# Designing an antibody Fv against a Streptomyces toxin-antitoxin protein

The target is the cytotoxic translational repressor of a toxin-antitoxin stability system from Streptomyces jumonjinensis.

Target sequence: MTWRVIIPTDFQQRIWDLPPGPRSALHDFVAERLRIDPHAATSPYGQDPGGPVQVRTAAVGPLITAWIVSAKSGDITLVELVHAG

Starting heavy (HC) and light (LC) chains, each numbered sequentially: VH: EVQLVQSGAEVKKPGSSVKVSCKASGYTFTDYDINWVRQAPGQGLEWMGEIVLKAELIFYAQKFQGRVTITADKSTSTAYMELSSLRSEDTAVYYCARNLTPRYEDNYFGYWGQGTTVTVSS VL: DIQMTQSPSSLSASVGDRVTITCRISENIDNYLAWYQQKPGKAPKLLIYAADNLEDGVPSRFSGSGSGTDFTLTISSLQPEDFATYYCQHYYKLPFTFGQGTKLEIK

Modelled complex:
């Protein structure tokens, strides 16, 4: 299955505002882990994840991220991005 | 040898769209970013956006947000830039450019297409 | 957007001269700066990356220096083939922007 990572328009600006270090870490995470095996790269959000569409989280260096992972469509959508600091 | 070969010149009417292609060869297409840069006649260089192929992420300059669409076809090693709602000030040479290295922080462009002239006139 | 101002906008110099072009940046970009050469009708050619790293195949008479907000491209002994327009470019954050260019004319 080929996974597609989707960055909604409002998050594109927030990524643009990141310093180079955290921005590079996010790119590496997406390229080398998230789109390869999103379930291995992330943890379930809050409660027991079930079904083909899940909310999942990952810490990426100083970033806290959340994603909607849909095995139904093969899409992984960024839905939360927080730079600790 | 790395090569980026772009589609031919286009003459367009205001309000229409243009889609420029950029066919890559001589390297692993998905390992490097492709950037789009334009240059109006007698003017400097203007970055339009990039596609980060390794991550499959796309970013646009705010000025072009909503009018530009950057895509790629991995099976043909070809990147595309489509600019819609064309105006006369969009008359320019459009370049695709590849980052020198595969590193995400290395956003300097070591290889350039030959350029595609887009003329927007009534 | 990060503003980039090149000085001078144009200059004339003789073969053998030492030429210095500066790029002043509106905020600290560390060493995230590149220099390009563009000849009429051609795509830009990368000369320098990371402020002071010479790209392979670029003659050693070209050098870059600076960090933070002030950067310099130097041609130690100008040659006839160096007639071109020169651009600085930052890649510190998006959007990437270019200086307005410096046109170098050989006398």
């Amino acid at each position: 299955m080929t996974w597609r990572v989707i960055i909604p328009t409002d998050f594109q600006q927030r990524i643009w505002d990141l310093p180079p270090g955290p921005r590079s870490a996010l790119h590496d995470f997406v390229a080398e882990r998230l789109r390869i095996d999103p379930h291995a790269a992330t943890s379930p959000y809050g409660q027991d994840p079930g079904g083909p569409v899940q909310v999942r989280t990952a810490a990426v260096g100083p970033l806290i991220t959340a994603w909607i992972v849909s095995a139904k469509s093969g899409d992984i959508t960024l839905v939360e991005l927080v730079h600790a600091g | 040898e790395v090569q980026l070969v772009q589609s031919g010149a286009e003459v367009k009417k205001p309000g229409s769209s243009v889609k420029v292609s950029c066919k890559a060869s001589g390297y692993t297409f998905t390992d490097y970013d492709i950037n789009w840069v334009r240059q109006a006649p007698g003017q400097g260089l203007e970055w339009m956006g990039e596609i980060v192929l390794k991550a499959e992420l796309i970013f646009y300059a705010q000025k072009f947000q909503g009018r530009v669409t950057i895509t790629a076809d991995k099976s043909t090693s070809t990147a595309y830039m489509e600019l819609s709602s064309l105006r006369s000030e969009d008359t320019a040479v459009y370049y695709c450019a590849r980052n020198l290295t595969p590193r995400y922080e290395d956003n300097y462009f070591g290889y350039w297409g030959q350029g595609t002239t887009v003329t927007v006139s009534s | 957007d990060i503003q980039m101002t090149q000085s001078p906008s144009s200059l004339s110099a003789s073969v053998g001269d030492r030429v210095t072009i500066t790029c002043r940046i509106s905020e600290n970009i560390d060493n995230y700066l590149a220099w390009y050469q563009q000849k009429p009708g051609k795509a830009p050619k990368l000369l320098i990356y990371a402020a002071d790293n010479l790209e392979d195949g670029v003659p050693s008479r070209f050098s870059g220096s600076g960090s933070g907000t002030d950067f310099t491209l130097t041609i130690s002994s100008l040659q006839p083939e160096d007639f071109a327009t020169y651009y600085c470019q930052h890649y510190y954050k998006l959007p990437f922007t270019f200086g307005q260019g410096t046109k170098l004319e050989i006398k």

All structures and binding outcomes here are computed predictions, not measurements.

## The CDR3 loops and their neighbours

How is the thermodynamic favourability of binding affected by HC Y104K + LC L94Q?

Prediction: It goes down. In CDR-H3, Y104 packs against target H27 and D28, whereas lysine lies against S24 and H27. In CDR-L3, glutamine keeps leucine's contact with target W16 and adds hydrogen bonds to it, but HC F59 loses that tryptophan. The new bonds apparently do not repay the altered packing, though either mutation could be responsible.

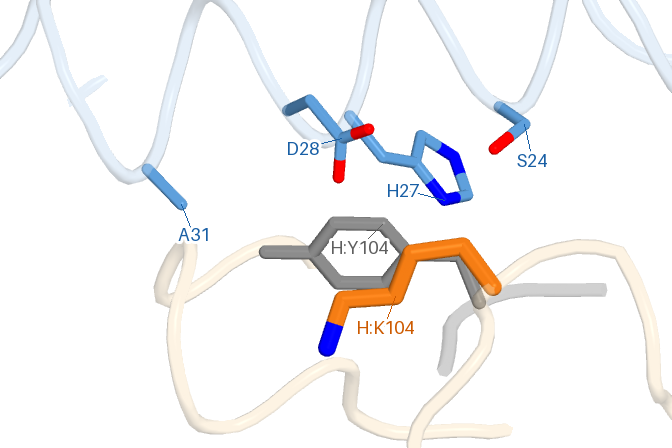
HC Y104K with target S24, H27, D28 and A31, showing the old side chain in gray, the new one in orange and target residues in blue. Here and below, any dashes link polar atoms that lie close in one sampled model; the text follows the consensus of the predictions, so the two can differ.

True or false: the HC Y104S + LC L94I variant would outperform the starting design in binding the target.

Prediction: False, the two would roughly tie. Serine only grazes target H27, while isoleucine preserves hydrophobic packing on W16. LC Y92 loses target P20, but HC Y60 gains a backbone hydrogen bond to Q12 and HC E105 a salt bridge to R23. Gains and losses may cancel, and the starting design stays.

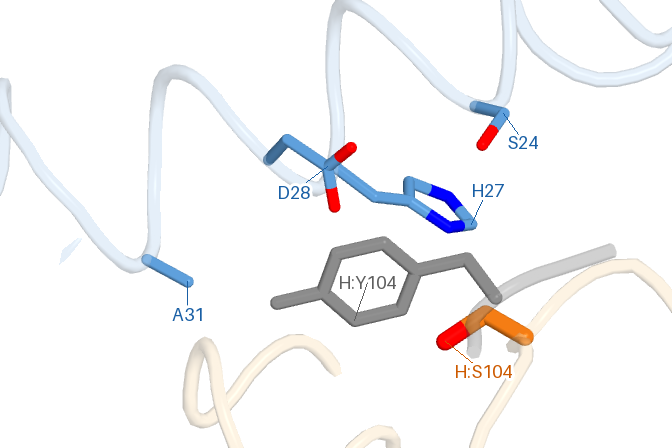
HC Y104S beside target S24, H27, D28 and A31.

What verdict would you give LC L94K for binding the target?

Prediction: Strongly unfavourable; binding goes far down. The variant yields no reliable complex. Lysine puts a positive charge where leucine met target W16, near R23, so lost packing and repulsion are plausible causes.

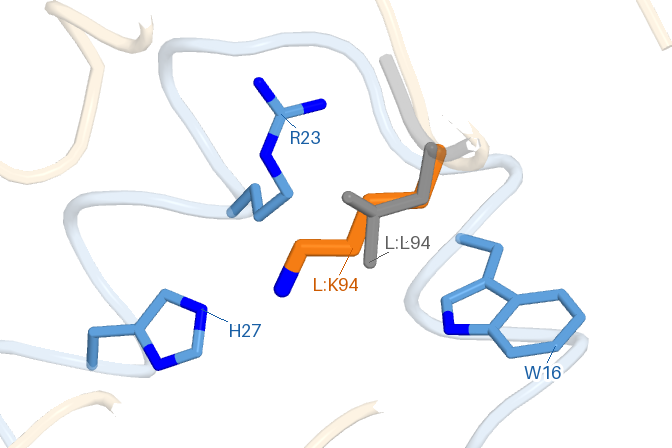
LC L94K beside target W16, R23 and H27.

Describe the change in predicted affinity resulting from LC Y32F + LC L94A.

Prediction: Affinity falls. Phenylalanine in CDR-L1 packs on target P20 as tyrosine did. Alanine still touches target W16 and adds a backbone hydrogen bond, while HC W47 reaches W16 and LC K93 reaches D17. These contacts do not explain the decline, and neither mutation is tested alone.

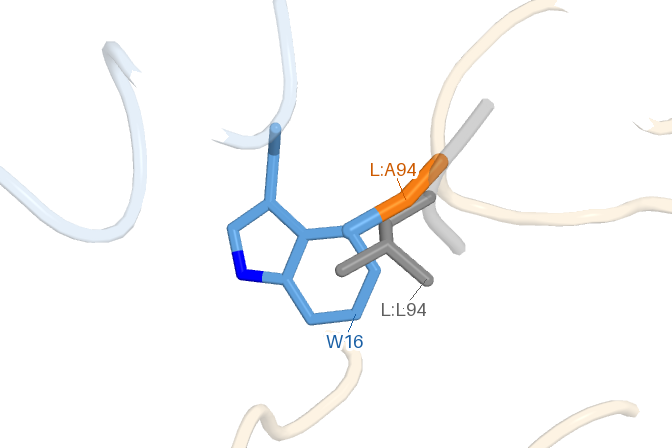
LC L94A beside target W16.

## CDR-H2, CDR-H3 and CDR-L3

How is the thermodynamic favourability of binding affected by HC A55F + HC Y104R?

Prediction: It goes down sharply, and the binder's placement becomes uncertain. A55 in CDR-H2 sits against target V30 and A31, where a phenyl ring may not fit. Arginine also replaces the ring that lay on target H27 and D28, so the cause is unresolved.

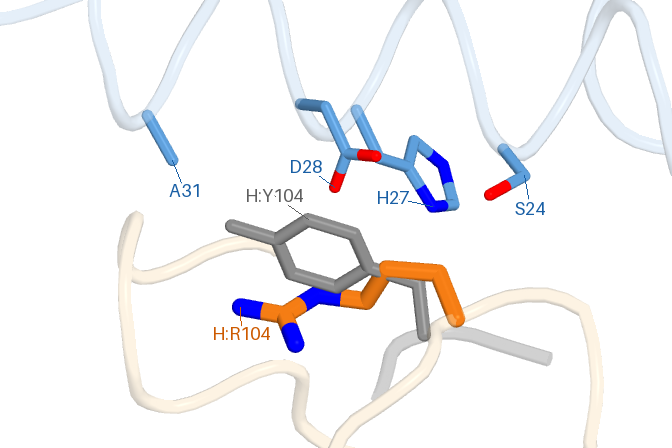
HC Y104R beside target S24, H27, D28 and A31.

True or false: the LC L94E variant would outperform the best design so far in binding the target.

Prediction: False, it would underperform. No dependable binding geometry emerges, even though glutamate is opposite in charge to nearby target R23. Together with the lysine result, this suggests that the surface at target W16 suits neither charge.

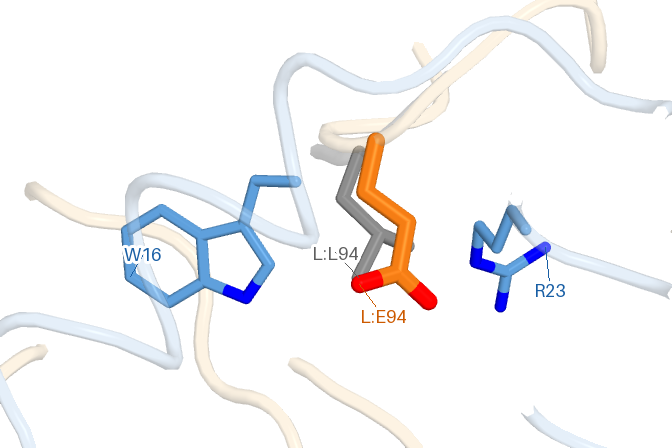
LC L94E beside target W16 and R23.

What verdict would you give HC L57G for binding the target?

Prediction: Strongly unfavourable; binding drops steeply. L57 in CDR-H2 packs into a hydrophobic patch of target V5, I7 and V30. Glycine removes the side chain and can loosen the loop, which probably explains why the variant finds no convincing fit.

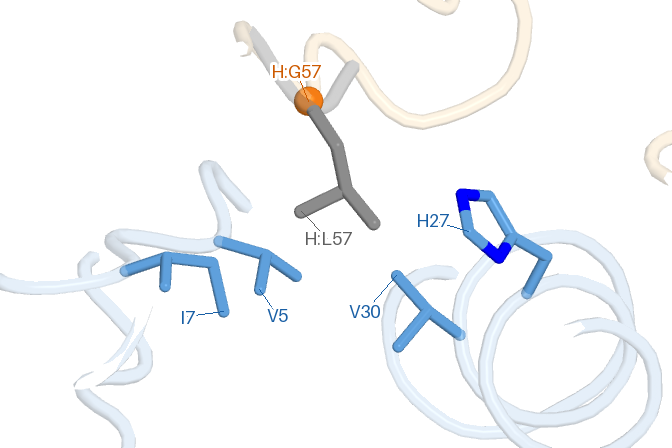
HC L57G, laid onto the earlier design's pose, with target V5, I7, H27 and V30.

Describe the change in predicted affinity resulting from LC L94F.

Prediction: Affinity falls. Phenylalanine keeps target W16, bonds to its backbone and reaches R23, and LC K93 touches D17. However, HC F59 loses target Q12. The larger ring may shift the neighbouring packing, so hydrophobicity alone seems insufficient here.

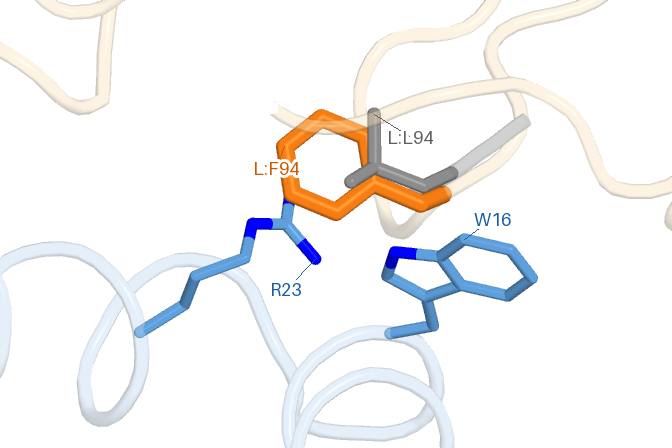
LC L94F beside target W16 and R23.

How is the thermodynamic favourability of binding affected by LC L94P?

Prediction: It goes up, and this variant becomes the best design so far. Proline extends leucine's packing on target W16 to R23. Around it, HC W47 gains W16, HC Y60 makes a backbone hydrogen bond to Q12, and LC K93 forms a salt bridge with D17. The compact, rigid ring may shape CDR-L3 so that both chains sit closer to the target.

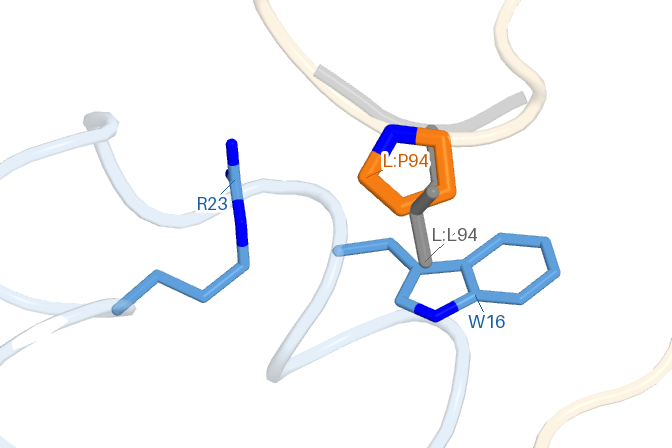
LC L94P beside target W16 and R23.

## Around target H27 and R35

True or false: the HC V52N + HC E105S variant would outperform the best design so far in binding the target.

Prediction: False, the two would be about level. Asparagine in CDR-H2 keeps valine's packing on target H27 and adds a hydrogen bond. In CDR-H3, E105 only brushes target P20, G21 and S24; serine brushes just S24, which HC Y104 loses. These small changes may offset each other, and neither mutation is kept.

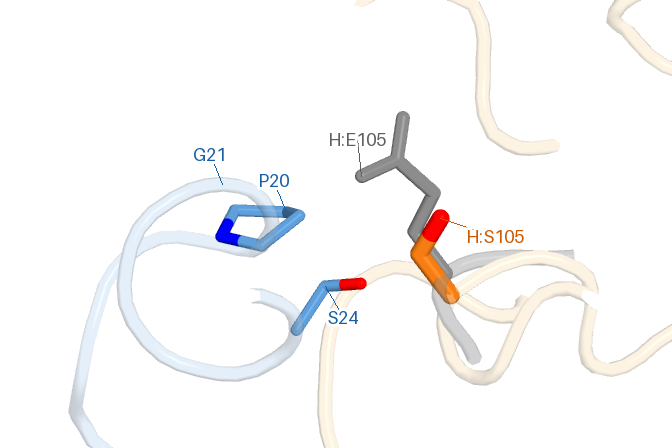
HC E105S beside target P20, G21 and S24.

What verdict would you give HC E50Y + HC E56Q for binding the target?

Prediction: Favourable; binding goes up, and both CDR-H2 mutations are carried forward. E50 has no stable target contact, while tyrosine just reaches H27. Glutamine still packs on target R35 but gives up glutamate's salt bridge, and HC K54 loses A31. The contacts offer little explanation. Removing a charge at the interface may help, but neither mutation can be credited alone.

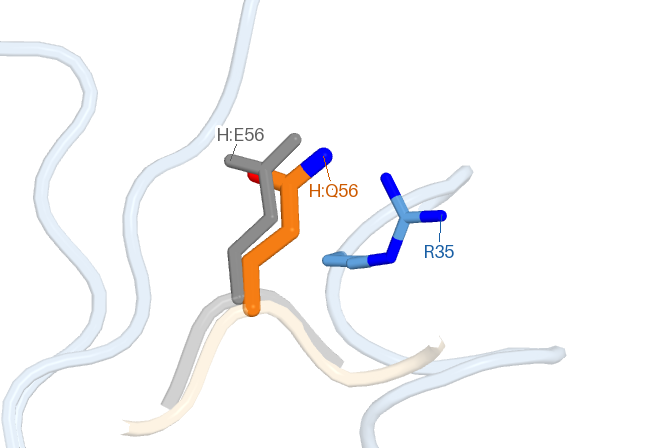
HC E56Q beside target R35.

Describe the change in predicted affinity resulting from HC Y50K + LC P94Y.

Prediction: Affinity falls steeply, leaving no trustworthy model of the complex. Lysine brings a charge to a position bordering target H27, and tyrosine replaces the compact proline on W16 and R23. Extra bulk at LC 94 could be costly, as with phenylalanine, but the lysine may also contribute.

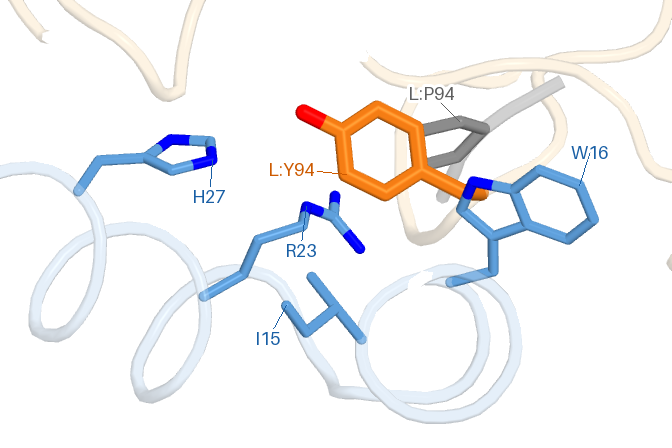
LC P94Y beside target I15, W16, R23 and H27.

How is the thermodynamic favourability of binding affected by HC Y50N + HC L57I?

Prediction: It goes far down, with no well-defined docking. Asparagine removes the ring that grazed target H27. Isoleucine is as hydrophobic as the leucine on target V5 and V30, but branches closer to the backbone. That patch may be selective for shape, although the two effects cannot be separated.

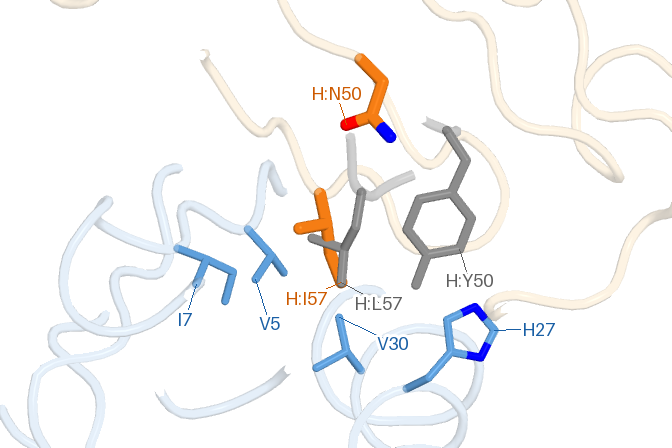
HC L57I and HC Y50N beside target V5, I7, H27 and V30.

True or false: the HC F59Y variant would outperform the best design so far in binding the target.

Prediction: True, it would outperform it, and the mutation is kept. At this stage F59 in CDR-H2 packs on target Q12 and W16. Tyrosine retains both, and also packs on and hydrogen bonds to H27. The added hydroxyl probably helps by finding a polar partner without sacrificing aromatic packing.

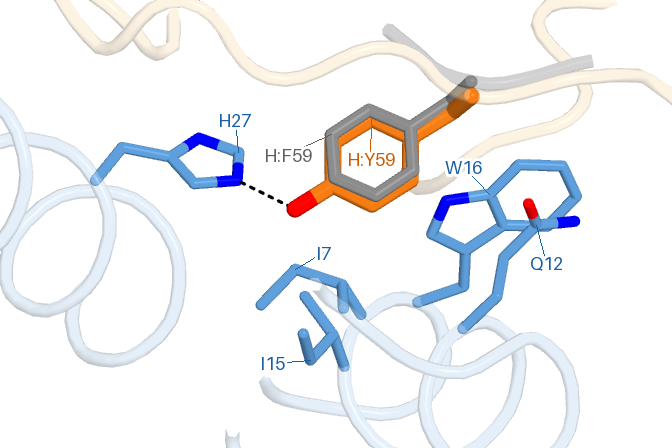
HC F59Y beside target I7, Q12, I15, W16 and H27.

## CDR-H3 and the surrounding contacts

What verdict would you give HC E105L for binding the target?

Prediction: Strongly unfavourable; binding goes far down, and the arrangement of the complex is unclear. E105 now makes only glancing contact with target S24, so direct contacts do not explain a loss this large. A hydrophobic side chain may suit this polar edge poorly.

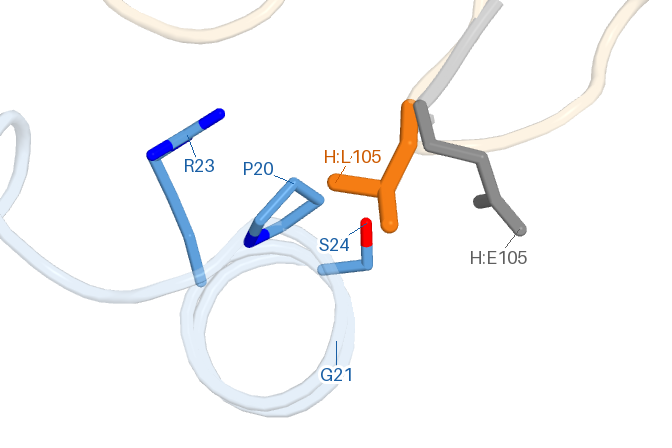
HC E105L, laid onto the earlier design's pose, with target P20, G21, R23 and S24.

Describe the change in predicted affinity resulting from HC E105W.

Prediction: Affinity falls sharply. The bulky indole replaces a light touch on target S24, and no credible binding mode results. Since serine was tolerated in an earlier pair, polarity may matter more here than negative charge.

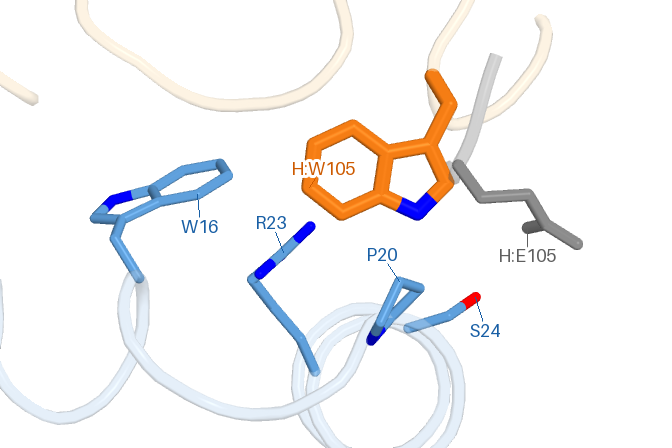
HC E105W beside target W16, P20, R23 and S24.

How is the thermodynamic favourability of binding affected by HC L57Y + HC Y104G?

Prediction: It drops greatly, and the binder cannot be placed reliably. Tyrosine may be too large for leucine's site on target V5, I7 and V30. Glycine removes the ring covering target S24, H27 and D28. The earlier tie with HC Y104S points towards HC 57, but glycine's flexibility could also hurt.

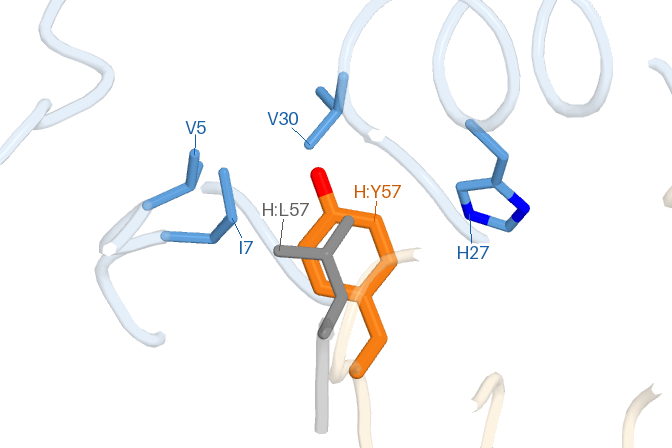
HC L57Y beside target V5, I7, H27 and V30.

True or false: the HC E105M + LC P95Y variant would outperform the best design so far in binding the target.

Prediction: False, it would underperform by a wide margin, without a settled binding position. Methionine is another nonpolar replacement beside target S24. Tyrosine removes a proline that packs on target W16 and probably shapes CDR-L3. Either mutation could account for the loss.

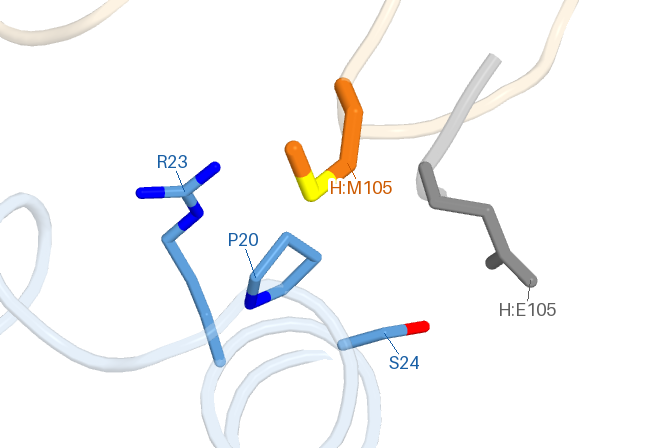
HC E105M beside target P20, R23 and S24.

## What this target wants from a binder

The best design overall carries HC E50Y + HC E56Q + HC F59Y + LC L94P. It is predicted to bind far better than the starting design, with a confidently modelled interface.

Final sequences: VH: EVQLVQSGAEVKKPGSSVKVSCKASGYTFTDYDINWVRQAPGQGLEWMGYIVLKAQLIYYAQKFQGRVTITADKSTSTAYMELSSLRSEDTAVYYCARNLTPRYEDNYFGYWGQGTTVTVSS VL: DIQMTQSPSSLSASVGDRVTITCRISENIDNYLAWYQQKPGKAPKLLIYAADNLEDGVPSRFSGSGSGTDFTLTISSLQPEDFATYYCQHYYKPPFTFGQGTKLEIK

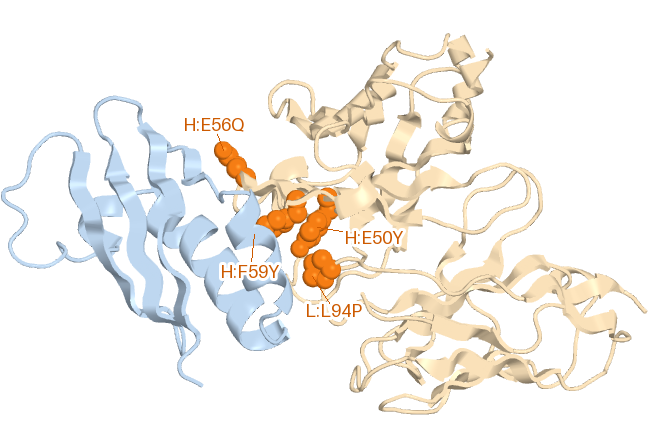
The whole final complex, with the target in pale blue, the binder in pale orange and side chains that differ from the start as orange spheres.

The predictions favour enclosing target W16 with LC P94, P95 and K93 and HC W47 and Y59, with LC K93 also pairing with target D17. At LC 94 they favour compact proline over charged or aromatic side chains. At HC 59 they favour tyrosine, which combines ring packing with a hydrogen bond to target H27.

On the hydrophobic patch of target V5, I7 and V30, they favour leucine at HC 57, with small A55 alongside on V30 and A31. HC Y50 and Q56 are favoured as a pair, and a side-chain salt bridge to target R35 appears dispensable. HC Y104 covers target S24, H27 and D28, though its ring may not be essential, and LC Y32 and Y92 cover P20.

The predictions argue against charge or bulk at LC 94, replacing HC L57, and hydrophobic side chains at HC 105, where glutamate or possibly serine suits. Extra contacts alone do not ensure better predicted binding; they seem most useful when the surrounding packing is preserved.